Researcher: The target is the bacterial protein KorC: MSEANIRLECLRPANDGWEQPTGEEVREALKAAGFTGGQAAKALGLGAKGDRTVRRWIGGDSAIPYAAWALLCDFGNLGQIWKKD

The starting nanobody, numbered sequentially along its chain, is: QVQLVETGGGLVQPGGSLRLSCTASGFTFSDYNMNWVRQAPGKGLEWLSGIIWSNGRTSYADSVKGRFTISRDNAKNTLYLQMNSLQPDDTAVYFCARTDFVYDPGDLYDMDYWGQGTQVTVSS

Predicted structure:
């Protein structure tokens, strides 16, 4: 578990052991970034109804894409997960 | 138990000022967006102002912009509303309400817990 209550497997490069975060982990990443769902949608470039998309990720109705998740993690200071260490 | 308790209401003359407080308990106050909402006699709920949990950014309904100021003190678990230039049509019960951080403040539907309200009466 990272300090933000996110499994370390979610903080890996896409092709190197990455596991899909749960809706609860997406919620934790938003909190780490200091975002409301609407602020996250804007920061991620999701367009006018993007807050609905973020709510679906949090509710588990759809999976957050790796690129959106990686950028969200960067906003939350959880690291640039796409980079190899 | 989540509780929100408003204080500071009362009788004030037109042009006067009041400061409302809302004391929160039973939850991590700093993780929530907060709102002030009022209900005038015989009328529906009117959202007045909101404040975002993370950065303290504020928003106001046009009817109160420039006269009312929302603020919060996370160390005291307290939300405030400074009301200036009060007029008789500001007479209402004033409620504080919280919104989960994943929603923007301002939508009555997203407010999950409300205080019992405090009466503000503006009359000569």
């Amino acid at each position: 578990m990272s300090e933000a209550n996110i499994r370390l497997e979610c903080l890996r490069p896409a092709n190197d052991g990455w596991e899909q975060p749960t809706g609860e982990e997406v919620r934790e990443a938003l909190k780490a970034a200091g975002f409301t769902g609407g602020q996250a949608a804007k920061a991620l470039g999701l367009g006018a109804k993007g807050d609905r998309t973020v709510r679906r990720w949090i509710g588990g109705d759809s999976a957050i894409p790796y690129a959106a998740w990686a950028l969200l993690c960067d906003f939350g200071n959880l690291g640039q997960i796409w980079k190899k260490d | 138990q989540v509780q929100l308790v408003e204080t500071g209401g009362g009788l004030v003359q037109p042009g006067g000022s009041l400061r409302l407080s809302c004391t929160a308990s039973g939850f991590t106050f700093s993780d929530y967006n907060m709102n002030w909402v009022r209900q005038a006699p015989g009328k529906g709920l009117e959202w007045l102002s909101g404040i975002i949990w993370s950065n303290g950014r504020t928003s106001y309904a046009d009817s109160v912009k420039g006269r009312f100021t929302i603020s919060r003190d996370n160390a005291k678990n307290t939300l405030y509303l400074q009301m200036n230039s009060l007029q008789p049509d500001d007479t209402a019960v004033y409620f504080c309400a919280r919104t989960d951080f994943v929603y923007d403040p301002g939508d009555l539907y997203d407010m999950d817990y409300w205080g019992q309200g405090t009466q503000v009466t503006v009359s000569s």

Modeller: All structures and outcomes here are computed predictions, untested by experiment.

Researcher: The first round changes the binder's aspartate 31 to arginine, in CDR1. Asp31 forms a salt bridge with KorC's Lys31. What happens?

Modeller: Computed binding goes down sharply, and no reliable pose emerges. The mutation probably turns attraction to that lysine into repulsion.

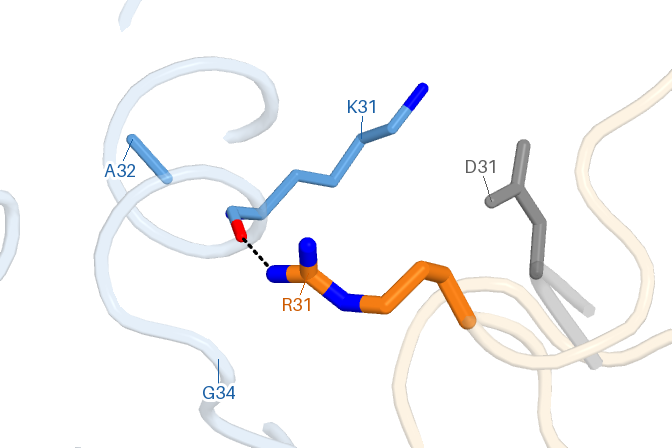
Aspartate 31 to arginine near KorC's Lys31, with the old side chain gray, the new one orange and target residues blue. Dashes in these pictures mark polar contacts in a single prediction; a bond that most other predictions lack is treated as absent in the text.

Researcher: What about valine 102 to tyrosine, in CDR3? Val102 rests against KorC's Arg27 and Ile58, and shares a backbone hydrogen bond with its Gly37.

Modeller: That is predicted to be very harmful. The binder's placement becomes uncertain, perhaps because the ring is too large for the space.

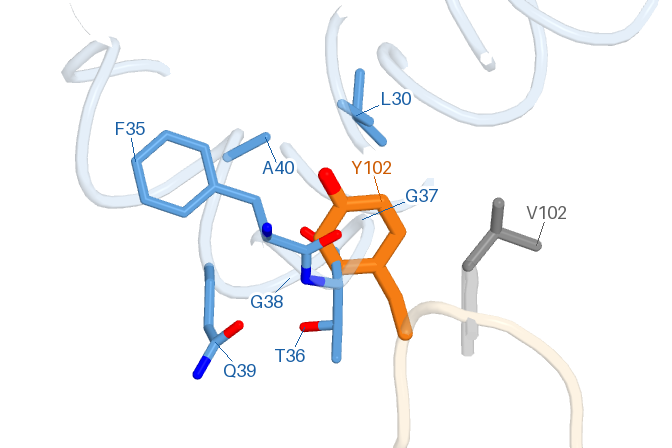
Valine 102 to tyrosine, laid onto the earlier pose, near KorC's Leu30, Phe35 and Gly37.

Researcher: And aspartate 31 to methionine, again replacing the partner of KorC's Lys31?

Modeller: This is expected to be a much weaker binder, without a dependable pose. Neither methionine nor arginine can keep the salt bridge, which the starting design seems to need.

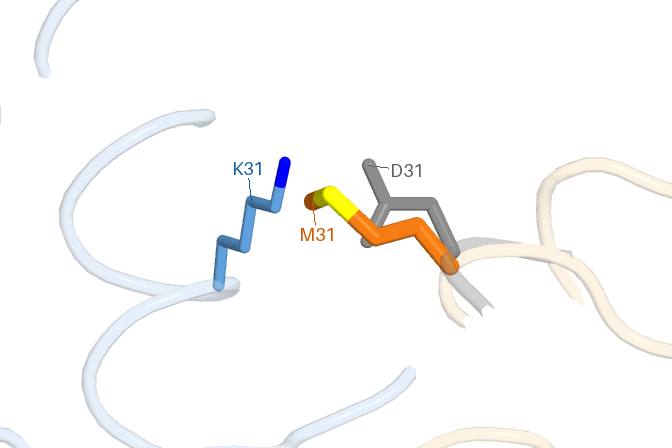
Aspartate 31 to methionine, laid onto the earlier pose, beside KorC's Lys31.

Researcher: In CDR3, Phe101 lies against KorC's Arg27, Leu30 and Lys31. How does phenylalanine 101 to asparagine fare?

Modeller: It is predicted to destabilize the complex greatly, leaving no clear docking. A polar amide may be a poor match for the leucine and the hydrocarbon stems of its charged neighbours.

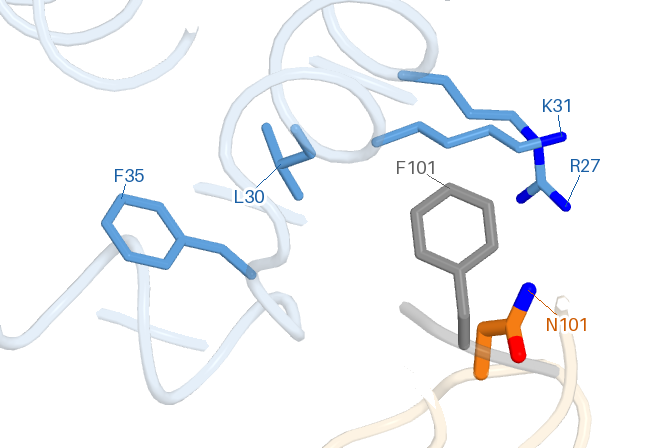
Phenylalanine 101 to asparagine, laid onto the earlier pose, near KorC's Arg27, Leu30 and Lys31.

Researcher: What if that same ring is replaced through phenylalanine 101 to proline?

Modeller: Computed binding goes up, and this becomes the running best. Pro101 only grazes KorC's Lys31, Phe35 and Thr36, but other binder contacts shift. Ile52 now meets the target's Gln39, Val102 reaches its Leu30, and Asp104 hydrogen-bonds to its Gly38 backbone. Meanwhile, KorC's Lys31 loses its salt bridge to Asp31 and its packing with the binder's Trp53. Proline may stiffen CDR3 in a shape that more than repays those losses.

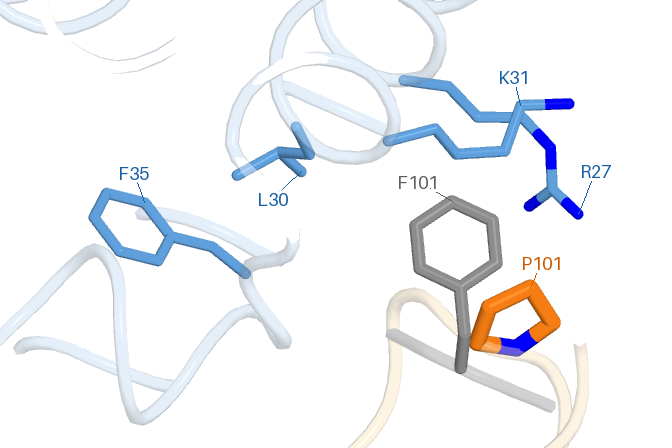
Phenylalanine 101 to proline, with KorC's Arg27, Leu30, Lys31 and Phe35.

Researcher: With Pro101 kept, Val102 touches KorC's Arg27, Leu30 and Ile58. What does valine 102 to tyrosine do here?

Modeller: It is again predicted to diminish binding severely, with no trustworthy pose. The site apparently still lacks room for a ring.

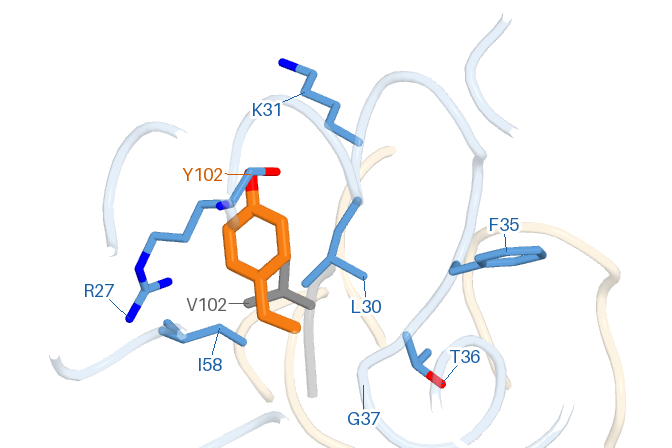
Valine 102 to tyrosine among KorC's Arg27, Leu30 and Ile58.

Researcher: Next is tyrosine 109 to serine, at a CDR3 position with no consistent target contact.

Modeller: The mutation is predicted to be helpful, so Ser109 joins Pro101 in the running best. Serine has no lasting contact either, so the contacts do not explain the gain.

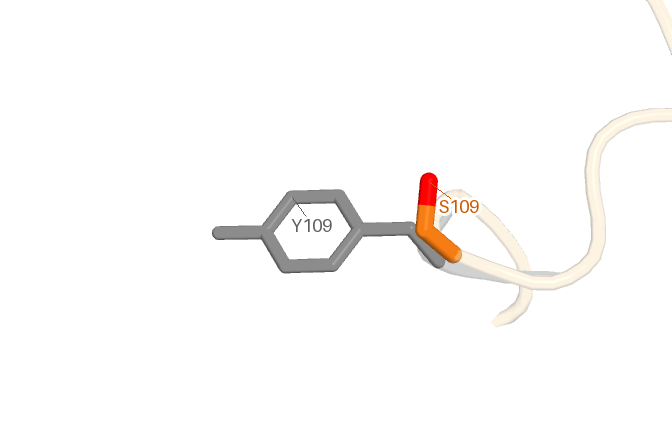
Tyrosine 109 to serine, with no target residue close enough to draw.

Researcher: How about valine 102 to isoleucine, against KorC's Arg27, Leu30 and Ile58?

Modeller: Computed binding drops steeply. Isoleucine keeps those partners and the backbone bond to the target's Gly37, so no lost contact accounts for it. Even one extra carbon may strain a tight fit.

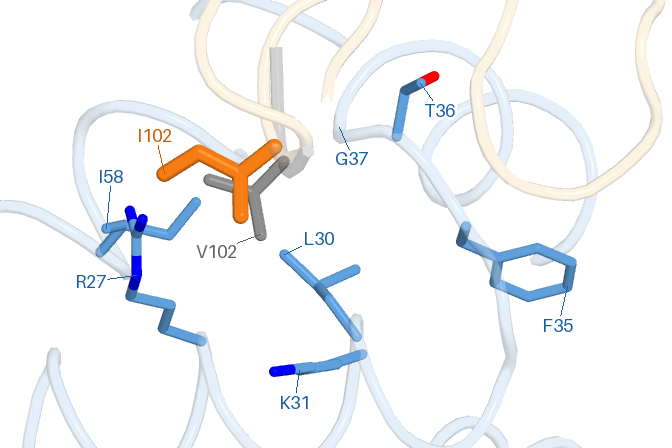
Valine 102 to isoleucine, with KorC's Arg27, Leu30, Gly37 and Ile58.

Researcher: The neighbouring Tyr103 leans on KorC's Arg55. What comes of tyrosine 103 to glycine?

Modeller: A far weaker binder is expected, and its position is unresolved. Glycine removes the ring that covered the arginine and probably loosens the loop too.

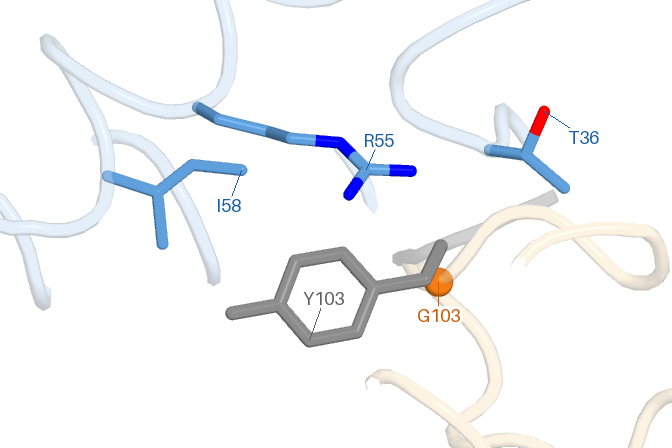
Tyrosine 103 to glycine near KorC's Arg55 and Ile58.

Researcher: In CDR2, the binder's Asn55 just brushes KorC's Gln39. What about asparagine 55 to methionine?

Modeller: It is predicted to be very harmful, and no convincing pose remains. So light a contact hardly explains that, though asparagine may support the turn of CDR2.

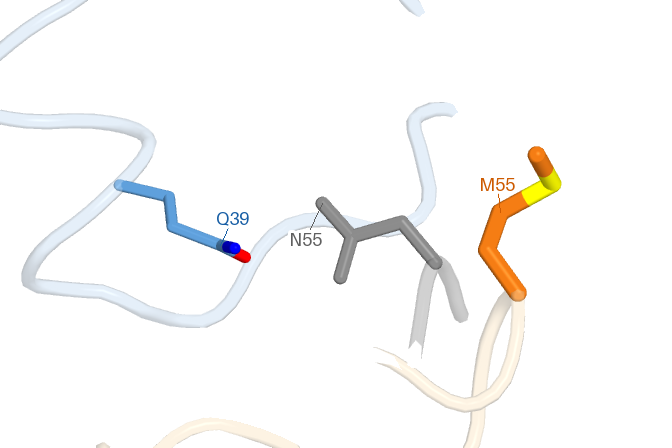
Asparagine 55 to methionine beside KorC's Gln39.

Researcher: And serine 54 to asparagine? This CDR2 serine sits against KorC's Gly34 and hydrogen-bonds to its backbone.

Modeller: The prediction is a strongly destabilized complex with no settled arrangement. Such a close approach to the target's backbone probably requires a small side chain.

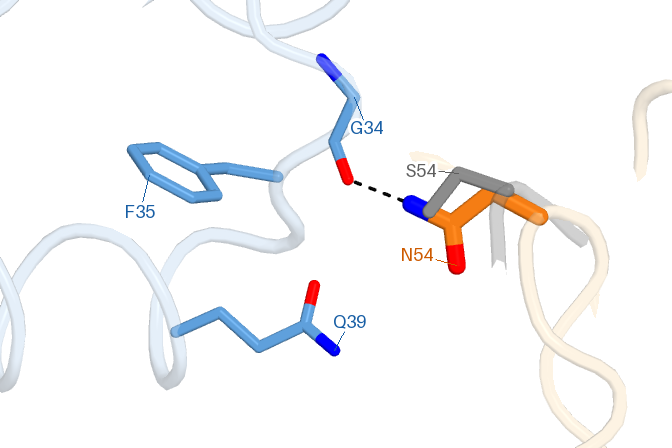
Serine 54 to asparagine near KorC's Gly34, Phe35 and Gln39.

Researcher: Also in CDR2, Ile52 contacts KorC's Thr36 and Gln39. How does isoleucine 52 to tyrosine compare?

Modeller: Computed binding goes down, so isoleucine stays. Tyrosine touches the same residues, and the binder's Asp104 gains packing against Thr36. The contacts give no clear cause, but a compact aliphatic group may fit better.

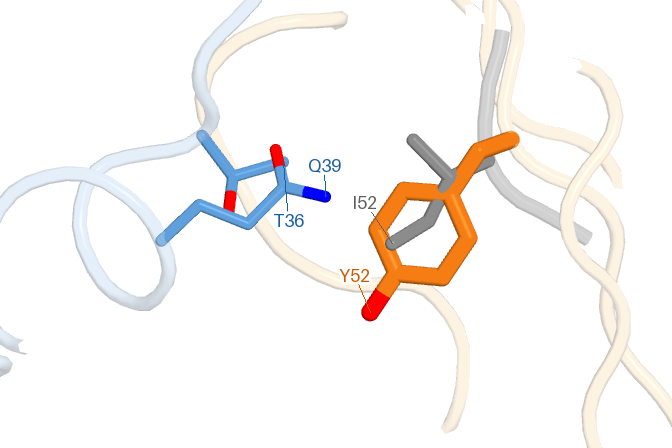
Isoleucine 52 to tyrosine, with KorC's Thr36 and Gln39.

Researcher: Back at the hydrogen bond to KorC's Gly34, what does serine 54 to glutamate do?

Modeller: It is predicted to diminish binding greatly, and the docking is unreliable. Like asparagine, glutamate is larger than serine, and its side chain cannot donate a hydrogen bond.

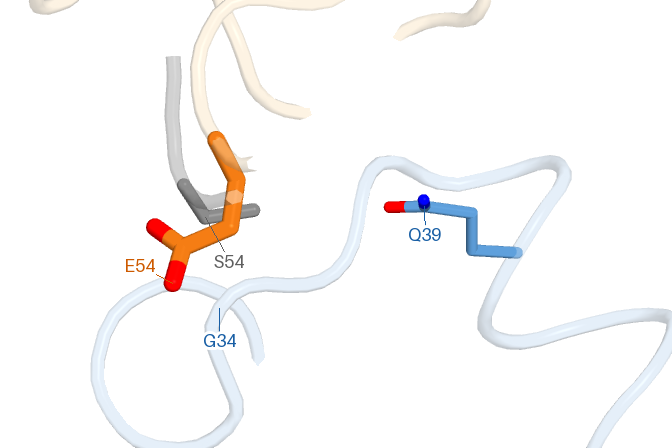
Serine 54 to glutamate near KorC's Gly34 and Gln39.

Researcher: The next round changes arginine 57 to glutamate. This CDR2 arginine has no regular partner on the target.

Modeller: That is predicted to boost binding, and Glu57 enters the running best. It only skims KorC's Gln39. Negative charge might suit a site bearing several basic residues, although no new salt bridge appears.

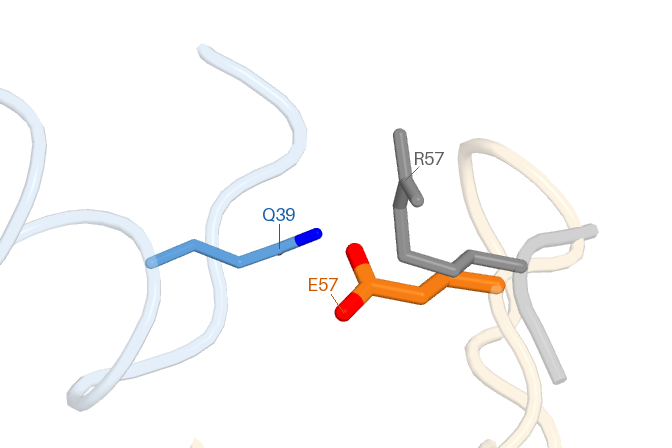
Arginine 57 to glutamate beside KorC's Gln39.

Researcher: What about valine 102 to serine, at the patch formed by KorC's Arg27, Leu30 and Ile58?

Modeller: Computed binding falls a long way. The backbone bond to KorC's Gly37 survives and the binder's Tyr103 gains a hydrogen bond to Arg27, but valine's packing is gone. Taken with tyrosine and isoleucine, this suggests a need for both valine's size and its nonpolar character.

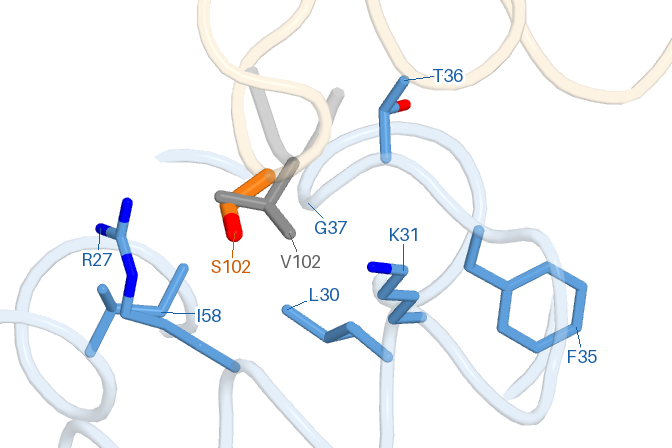
Valine 102 to serine among KorC's Arg27, Leu30, Gly37 and Ile58.

Researcher: In CDR3, Asp104 hydrogen-bonds to KorC's Thr36 and Gly38 backbone, close to the like charge of its Asp51. How does aspartate 104 to tyrosine fare?

Modeller: It is expected to be a much weaker binder, with no well-defined pose. A bulky ring probably cannot reproduce those close hydrogen bonds.

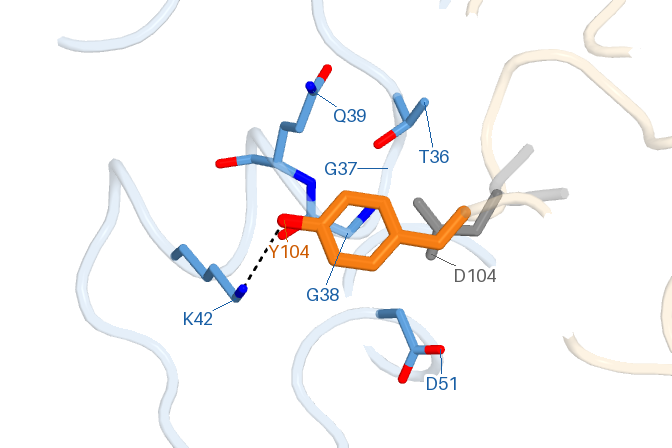
Aspartate 104 to tyrosine near KorC's Thr36, Gly38 and Asp51.

Researcher: And aspartate 104 to glutamate, starting from those same contacts?

Modeller: That is predicted to be harmful, though less so than tyrosine. Glutamate retains the hydrogen bonds and adds packing on KorC's Thr36. The reason is unclear, but holding a longer side chain in place may cost more.

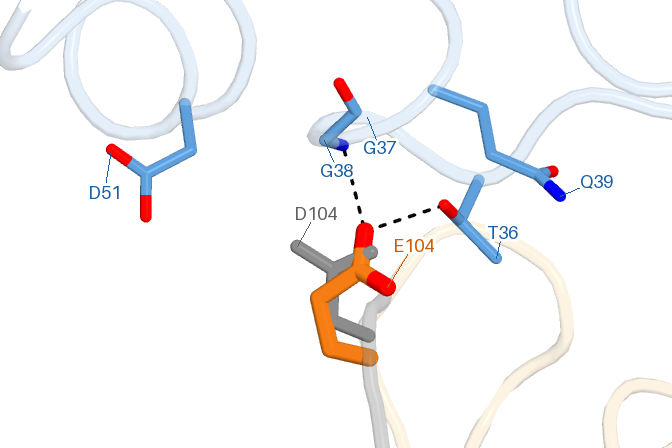
Aspartate 104 to glutamate, with KorC's Thr36, Gly38 and Asp51.

Researcher: In CDR1, Asn33 lightly touches KorC's Thr36. What follows from asparagine 33 to histidine?

Modeller: The complex is predicted to be heavily destabilized, and the binder cannot be placed with confidence. The faint contact says little, though a ring might crowd the interface.

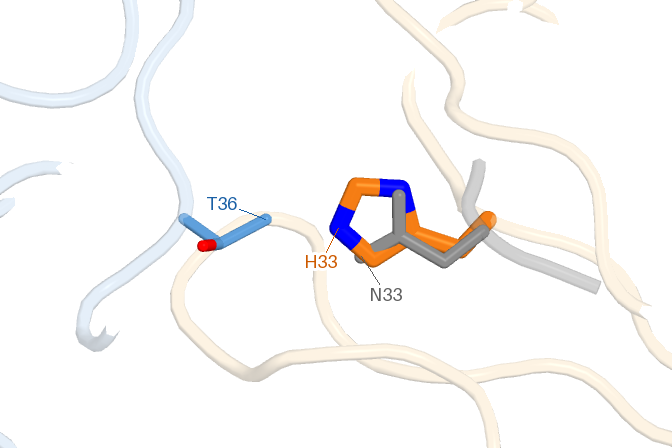
Asparagine 33 to histidine beside KorC's Thr36.

Researcher: Which design ranks highest overall?

Modeller: The one carrying Pro101, Ser109 and Glu57, expected to be a far stronger binder than the start: QVQLVETGGGLVQPGGSLRLSCTASGFTFSDYNMNWVRQAPGKGLEWLSGIIWSNGETSYADSVKGRFTISRDNAKNTLYLQMNSLQPDDTAVYFCARTDPVYDPGDLSDMDYWGQGTQVTVSS

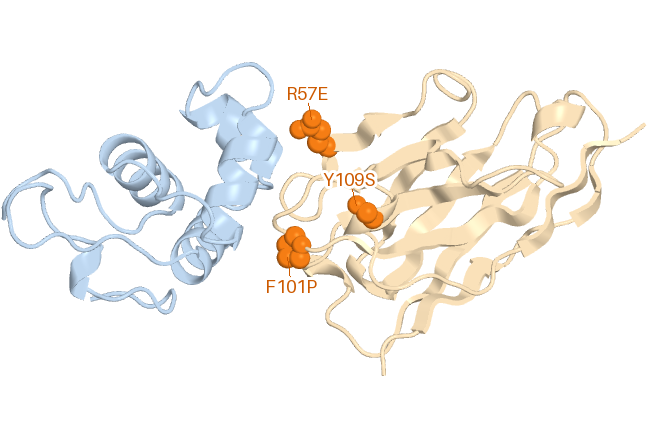
The whole final complex, with KorC pale blue, the binder pale orange and side chains that differ from the start as orange spheres.

Researcher: What does KorC want from a binder?

Modeller: The predictions favor a closely fitted CDR3. In the confidently modelled final interface, Val102 packs against KorC's Arg27, Leu30 and Ile58 and bonds backbone to backbone with its Gly37. Tyr103 supplies a ring for the target's Arg55, and Asp104 a short acidic side chain at its Thr36 and Gly38. The binder's Asp100 and Asp110 form salt bridges with Arg27 and Arg55 respectively, though no mutation tests them.

In CDR2, small Ser54 and the untested Trp53 meet KorC's Gly34, while aliphatic Ile52 covers its Thr36 and Gln39. Around this core, the predictions favor proline at binder position 101, serine at 109, glutamate at 57 and asparagines at 33 and 55, despite little or no direct contact. They argue against enlarging positions 52, 54, 102 or 104, putting a polar residue at 101 or 102, and stripping the ring from 103.